The target was a putative inner membrane protein from Salmonella enterica.

Target sequence: MLSLTPDALNLSGNDFFKFWVSGNQRDKLRAGVYLLGVEDATENKLWCGYALFKTLTLNELVYVSLKNKTNEELSSRAAELIINKLIEYPCNI

Starting binder sequence: DEESFSRRLRRALRRLLRLALEILDSEDSDSDDEDNVRDVIRSYLSGFLAANAESGSSSGSALYRAMRSLVAMFDNVDDPSSILEALERLLRD

Structure prediction before any mutation:
């Protein structure tokens, strides 16, 4: 279940968001730390939001971005959707 | 380039250690602590690796390979103390 597999790398936005808003605390924790992994892998390379936002504020901005998407838009990979929001905060602000 | 790799790896390891310690230090932690620590590590690394795949770069980068090695290492660890010791050892390197 928790092994790193091709399916884990292809986690859809629908599944990610479902876990993130779940009433199950374990699923919410998994989604939250997945998001943190995406942020850490790309920060200071694709985007530079940590200097402008606390982590909680950044995560809320990503949440609002995904909440406003249709099911069709959420069918893309979760990491892609997250990165597309993060790059709105470029490094030379 | 080696400095960028070392910095990103060290940041990832520090993040994982902090997340693991927060789980173990929580007042609401219980008999599932080792499963929760393992879940956090896998979820974080899944997001990290998915973000690298989204960049369109080859999966052969040294950072990507180091992170895959960490996933494999933590899949074989059964005990939260062993996970923390492994993370601390890697950070000293």
């Amino acid at each position: 279940m928790l092994s790193l597999t091709p399916d884990a790398l292809n986690l859809s936005g629908n599944d990610f968001f479902k876990f993130w808003v779940s009433g199950n605390q374990r699923d919410k924790l998994r989604a939250g730390v997945y998001l943190l992994g995406v942020e850490d892998a790309t920060e200071n390379k694709l985007w530079c939001g940590y200097a402008l936002f606390k982590t909680l504020t950044l995560n809320e901005l990503v949440y609002v971005s995904l909440k406003n998407k249709t099911n069709e838009e959420l069918s893309s990979r979760a990491a892609e959707l997250i990165i597309n929001k993060l790059i709105e905060y470029p490094c030379n602000i | 380039d080696e400095e960028s790799f070392s910095r990103r790896l060290r940041r990832a390891l520090r993040r994982l250690l902090r997340l693991a310690l927060e789980i173990l230090d929580s007042e609401d932690s219980d008999s599932d602590d080792e499963d929760n620590v393992r879940d956090v590590i896998r979820s974080y690394l899944s997001g990290f690796l998915a973000a690298n795949a989204e960049s369109g770069s080859s999966s052969g980068s040294a950072l990507y390979r180091a992170m895959r090695s960490l996933v494999a290492m933590f899949d074989n660890v059964d005990d939260p103390s062993s996970i923390l010791e492994a993370l601390e050892r890697l950070l000293r390197d």

Every structure and outcome here reflects a computed view of the interface, not a laboratory measurement.

Round 1 made the substitution F48Y in the binder's helix 2, where F48 lay against target G37, D40 and A41. The variant was predicted to perform better than the starting design and became the template. Y48 kept the same neighbours, while binder R8 gained a hydrogen bond to the backbone of target D40 and binder R11 stopped packing against that residue. A ring with a polar group may have suited this partly polar patch.

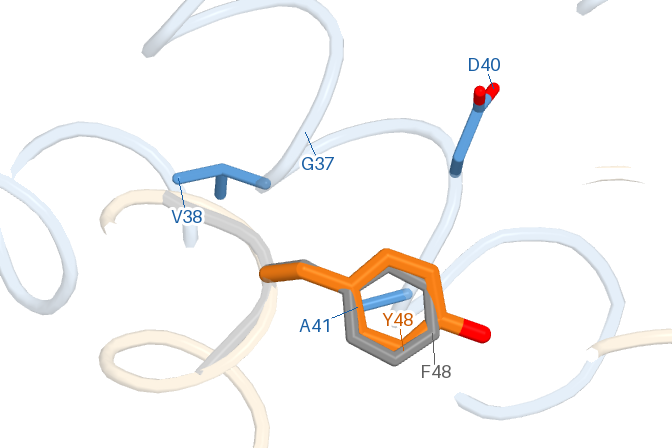
F48Y beside target G37, V38, D40 and A41, with the old side chain gray, the new one orange and target residues blue. Throughout, dashed lines are the polar contacts of just the one model drawn; the text goes by what most predictions agree on, which may be fewer bonds.

Round 2 tried R15Y in helix 1, where R15 touched target L36 and formed a salt bridge with target D40. Versus the template, R15Y was predicted to bind worse, and it was dropped. Y15 reached only L36, and binder R8 lost its hydrogen bonds to the target backbone. A neutral ring was probably a poor replacement for a positive charge beside the acidic D40.

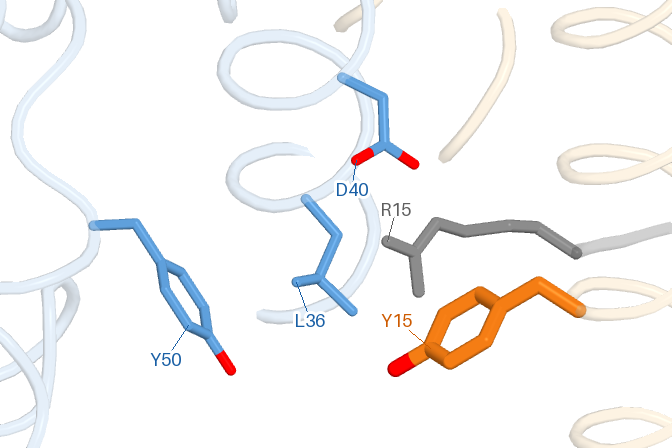
R15Y with target L36, D40 and Y50.

Round 3 combined V40A+S55I in helix 2. Binder V40 had rested on target L29 and V33, and binder S55 had grazed target L46. Predicted affinity was essentially unchanged, and the template stayed. A40 only brushed V33, whereas I55 settled against L46, so hydrophobic contact lost at one site may have been made up at the other.

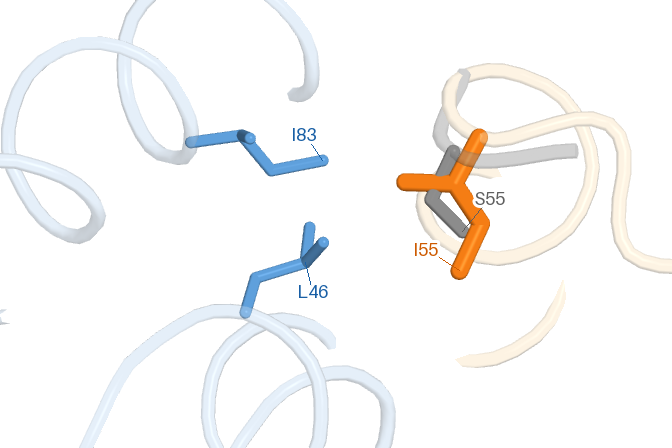
S55I near target L46 and I83.

Round 4 introduced Y48W, replacing the helix 2 tyrosine that covered target G37, D40 and A41. In the prediction, the variant looked like neither a better nor a worse binder than the template, so Y48 was kept. W48 covered the same patch, which apparently accepted either polar aromatic side chain. Binder R8 lost its hydrogen bonds to the backbone of target D40 and E43, suggesting that these were dispensable.

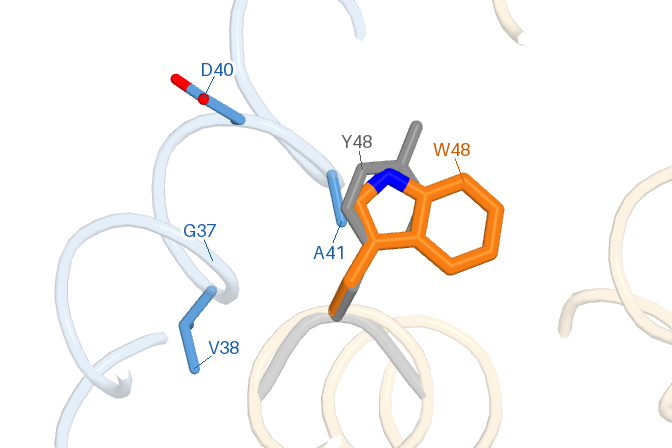
Y48W over target G37, V38, D40 and A41.

Round 5 made L45A+Y48K+L49F in helix 2. Binder L45 had no lasting target contact, Y48 covered target G37, D40 and A41, and binder L49 skimmed target L9. Computed affinity came out far behind the template's, and the set was discarded. A45 and F49 now met target L4 and L9 respectively, but K48 missed D40, and binder A50 came off L9. Losing the ring at position 48 was a plausible cause, though no substitution was tested alone.

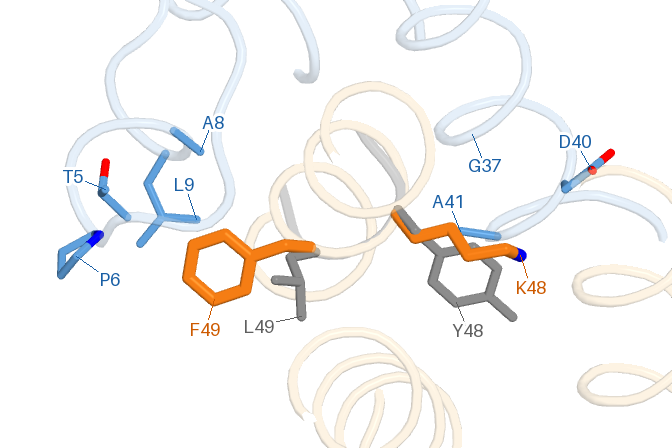
Y48K+L49F among target residues including L9, G37, D40 and A41.

Round 6 tested R8P+Y48I+D75T, one substitution in each helix. Binder R8 had hydrogen bonded to the backbone of target D40 and E43 and touched target K45; binder Y48 covered its usual patch, and binder D75 grazed target L4. The complex was predicted to form less readily, and the template stood. P8 and T75 made no stable contact, and I48 reached target G37 and A41 but not D40. The missing ring, or proline's tendency to disturb a helix, could have been responsible.

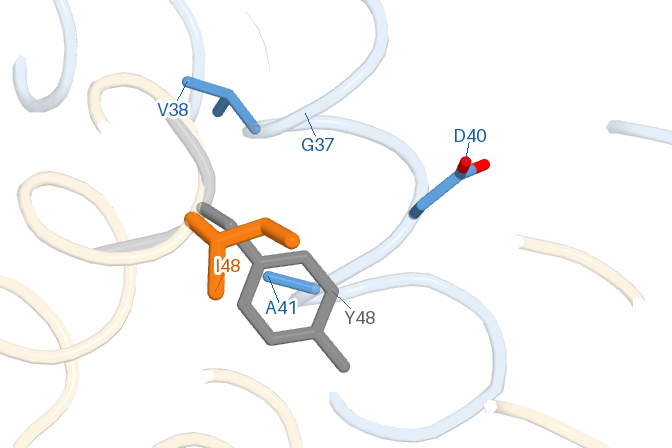
Y48I beside target G37, V38, D40 and A41.

Round 7 placed L19H in helix 1, where leucine leaned on target V33. The variant performed worse than the template in the prediction and was set aside. H19 found no steady partner, binder R11 lost its salt bridge to target E43, and binder R15 left target L36, although binder S57 gained a hydrogen bond to target K45. The nonpolar V33 probably favored leucine over a polar ring.

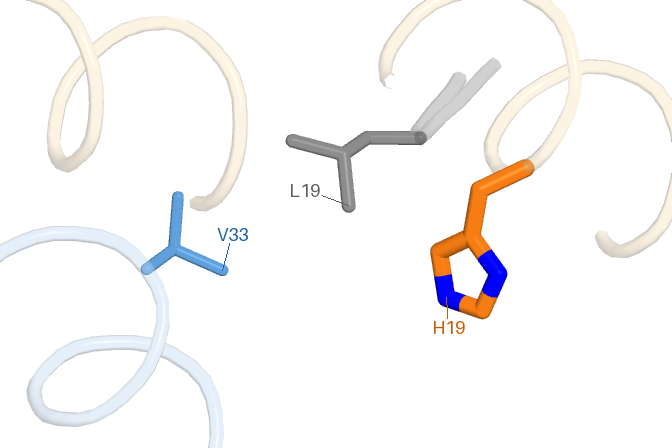
L19H next to target V33.

Round 8 paired R8H+R15I in helix 1, replacing the arginines that bonded to the target backbone (R8) and engaged target L36 and D40 (R15). The pair was expected to bind worse than the template and was not kept. H8 still bonded to the D40 backbone and I15 still touched L36, but binder L19 slipped off target V33. As in round 2, losing the salt bridge at position 15 may have hurt, even though binder R11 now formed one with D40.

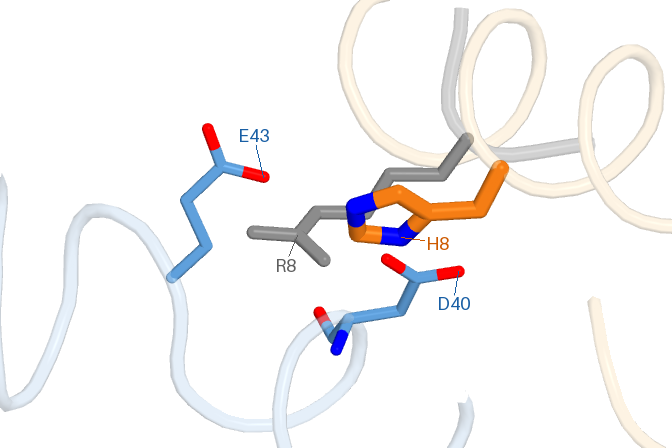
R8H with target D40 and E43, the old binder laid onto the new pose.

Round 9 tried R15K+S46V+A51F. Binder R15 had engaged target L36 and D40, while S46 and A51 of helix 2 sat against target Y34 and V38 respectively. Modelled affinity was reduced, leaving the template in place. K15 retained the salt bridge, and V46 touched target A8, L9 and Y34. F51 met target T42, L46 and I83 instead of V38, and binder E54 withdrew from target A79 and I83. The bulky ring may have crowded E54, but its effect could not be separated from the others.

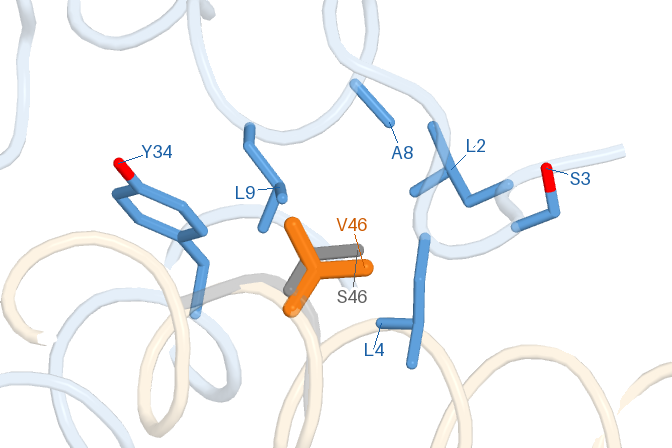
S46V among target residues including A8, L9 and Y34.

Round 10 made R8S+S43L+G47P. Binder R8 had bonded to the target backbone; in helix 2, S43 touched target R30 and V33, and G47 lay lightly against target Y34, G37 and V38. The modelled variant looked like a worse binder than the template and was dropped. The binder shifted: S8 lost contact, L43 kept only R30, P47 pressed on G37 and V38, and binder Y44, S46 and Y48 each lost packing. Proline within the helix may have disturbed a close fit, although it was not isolated.

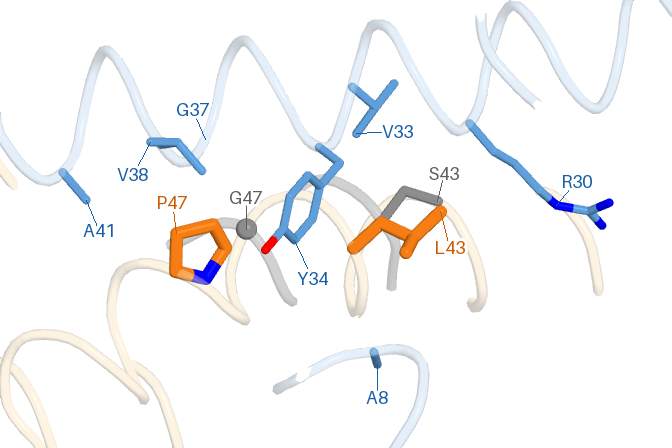
S43L+G47P facing target residues including R30, V33, Y34, G37 and V38.

Round 11 introduced Y44I in helix 2. Y44 had stretched across target V33, L36, G37 and D40, hydrogen bonding to D40. Predicted affinity came out far behind the template's, so Y44 stayed. The variant could not be placed on the target with confidence, leaving no new contacts to interpret. Isoleucine presumably could supply neither the ring's reach nor its hydroxyl.

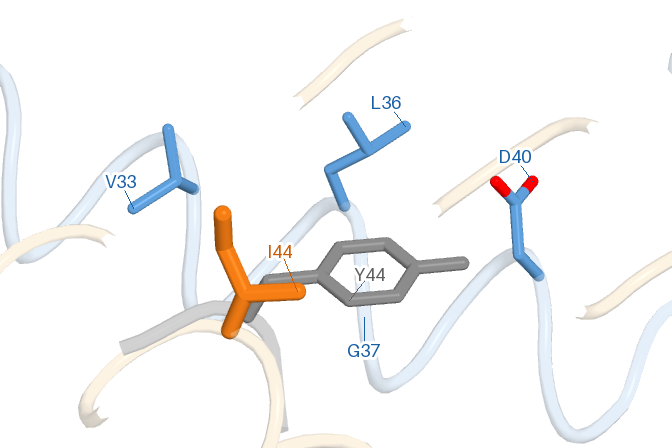
Y44I with target V33, L36, G37 and D40.

Round 12 combined S46E+D75A. Binder S46 in helix 2 had touched target Y34, and binder D75 in helix 3 had only brushed target L4. The complex was predicted to form more readily, and this variant became the template. E46 reached L4 as well as Y34, A75 made no steady contact, and binder S57 gained a hydrogen bond to target K45. The longer side chain at 46 may have helped, as may removing a charge near the nonpolar L4.

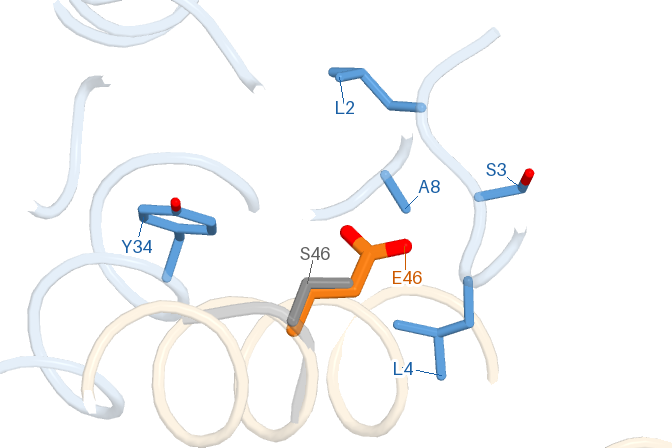
S46E near target L2, S3, L4, A8 and Y34.

Round 13 tested D35E+Y44F in helix 2. Binder D35 had scarcely reached target R26, while binder Y44 spanned target V33, L36, G37 and D40 and hydrogen bonded to D40. The variant was predicted to perform far worse than the template and was discarded. E35 gained a salt bridge with R26, and F44 kept the packing but lost the hydrogen bond. Binder R8 also lost its bond to D40, and binder L19 left V33. Together with round 11, this pointed to the Y44 hydroxyl, though a cost from D35E was not excluded.

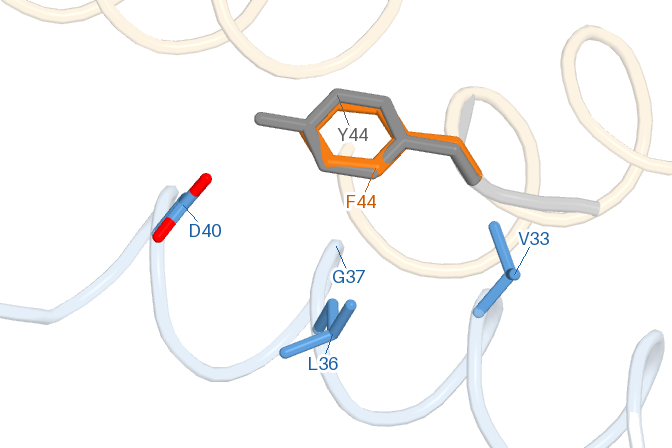
Y44F against target V33, L36, G37 and D40.

Round 14 made R68A in helix 3, where the arginine had no regular contact with the target. Versus the template, R68A was computed to bind about equally well, and it was not carried forward. A68 just grazed target L4, while binder E46 lost its packing there. This edge of the interface seemed to matter little.

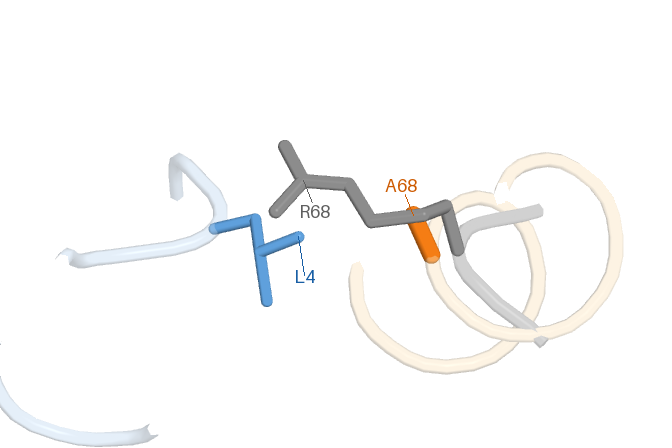
R68A beside target L4.

Round 15 tried E27N+S43T+N52L. Binder E27 sat in a loop without steady target contact; in helix 2, S43 touched target R30, and N52 skimmed target A41 and K45. Predicted affinity improved, and the variant became the template. N27 stayed out of contact, T43 fitted against target R30, V33 and Y34, and L52 rested on A41. Binder E46 left Y34, and binder S57 lost its bond to K45. Added nonpolar contact at 43 and 52 probably outweighed those losses, but neither substitution could be credited alone.

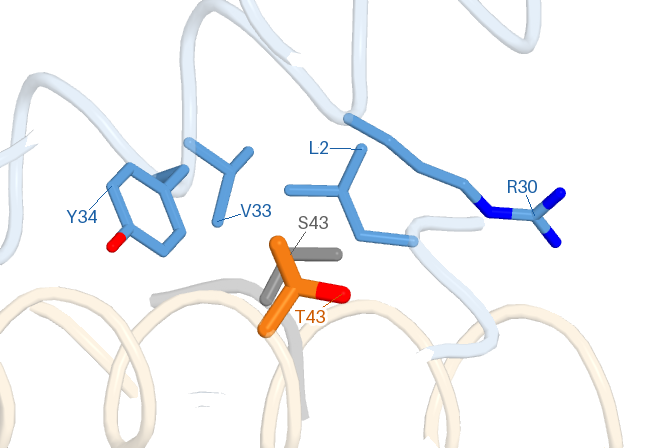
S43T with target L2, R30, V33 and Y34.

Round 16 placed V40T in helix 2, where valine lay against target L29 and V33. As modelled, the variant looked like neither a better nor a worse binder, and the template kept V40. T40 touched only V33. In line with round 3, contact with L29 appeared to contribute little.

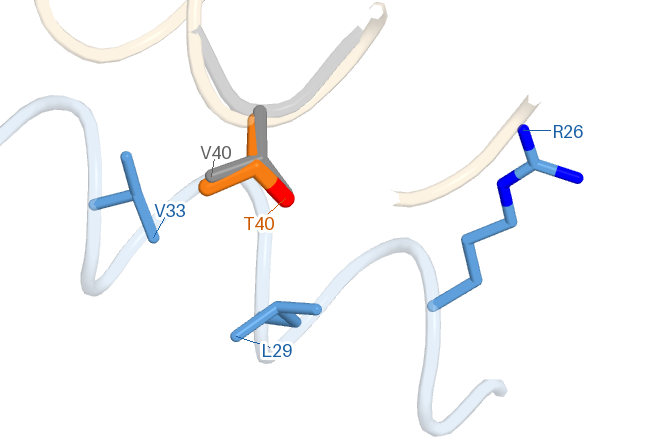
V40T near target R26, L29 and V33.

The best design was the template from round 15, carrying E27N+S43T+S46E+F48Y+N52L+D75A. It was predicted to bind far better than the starting design, with a confidently modelled interface.

Final binder sequence: DEESFSRRLRRALRRLLRLALEILDSNDSDSDDEDNVRDVIRTYLEGYLAALAESGSSSGSALYRAMRSLVAMFANVDDPSSILEALERLLRD

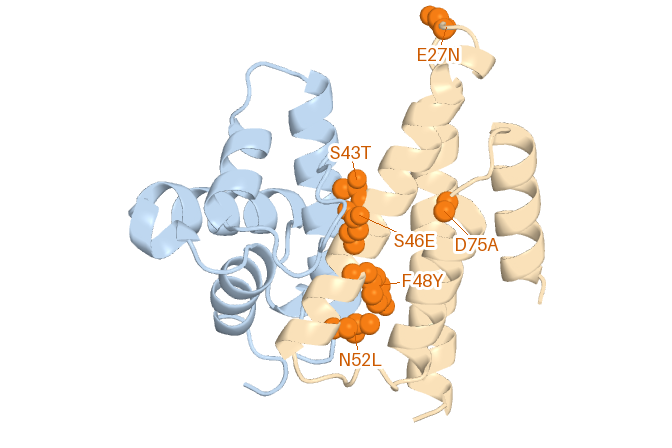
The whole final complex, with the target pale blue, the binder pale orange and side chains that differ from the start as orange spheres.

Overall, the predictions favored a binder that laid helix 2 along the target helix running from R26 to T42 and surrounded target D40 with polar partners. The clearest preference was for tyrosine at binder position 44, with its ring on the helix and its hydroxyl bonded to D40. Position 48 did best with tyrosine or tryptophan over target G37, D40 and A41. In helix 1, the favored residues were arginine at 15, paired with D40, and leucine at 19, against target V33 and L36.

Salt bridges from binder R11 to target D40 and E43, binder D39 to target R30, and binder E54 to target R77 flanked this core but were never tested directly. Threonine at 43, glutamate at 46 and leucine at 52 were favored only as parts of combinations, while binder positions 40 and 68 tolerated the changes tried. The predictions argued against removing the hydroxyl at 44, the positive charge at 15 or the nonpolar side chain at 19. Less certainly, because they came with other substitutions, nonaromatic residues at 48, a bulky ring at 51 and prolines in the contacting helices were also disfavored.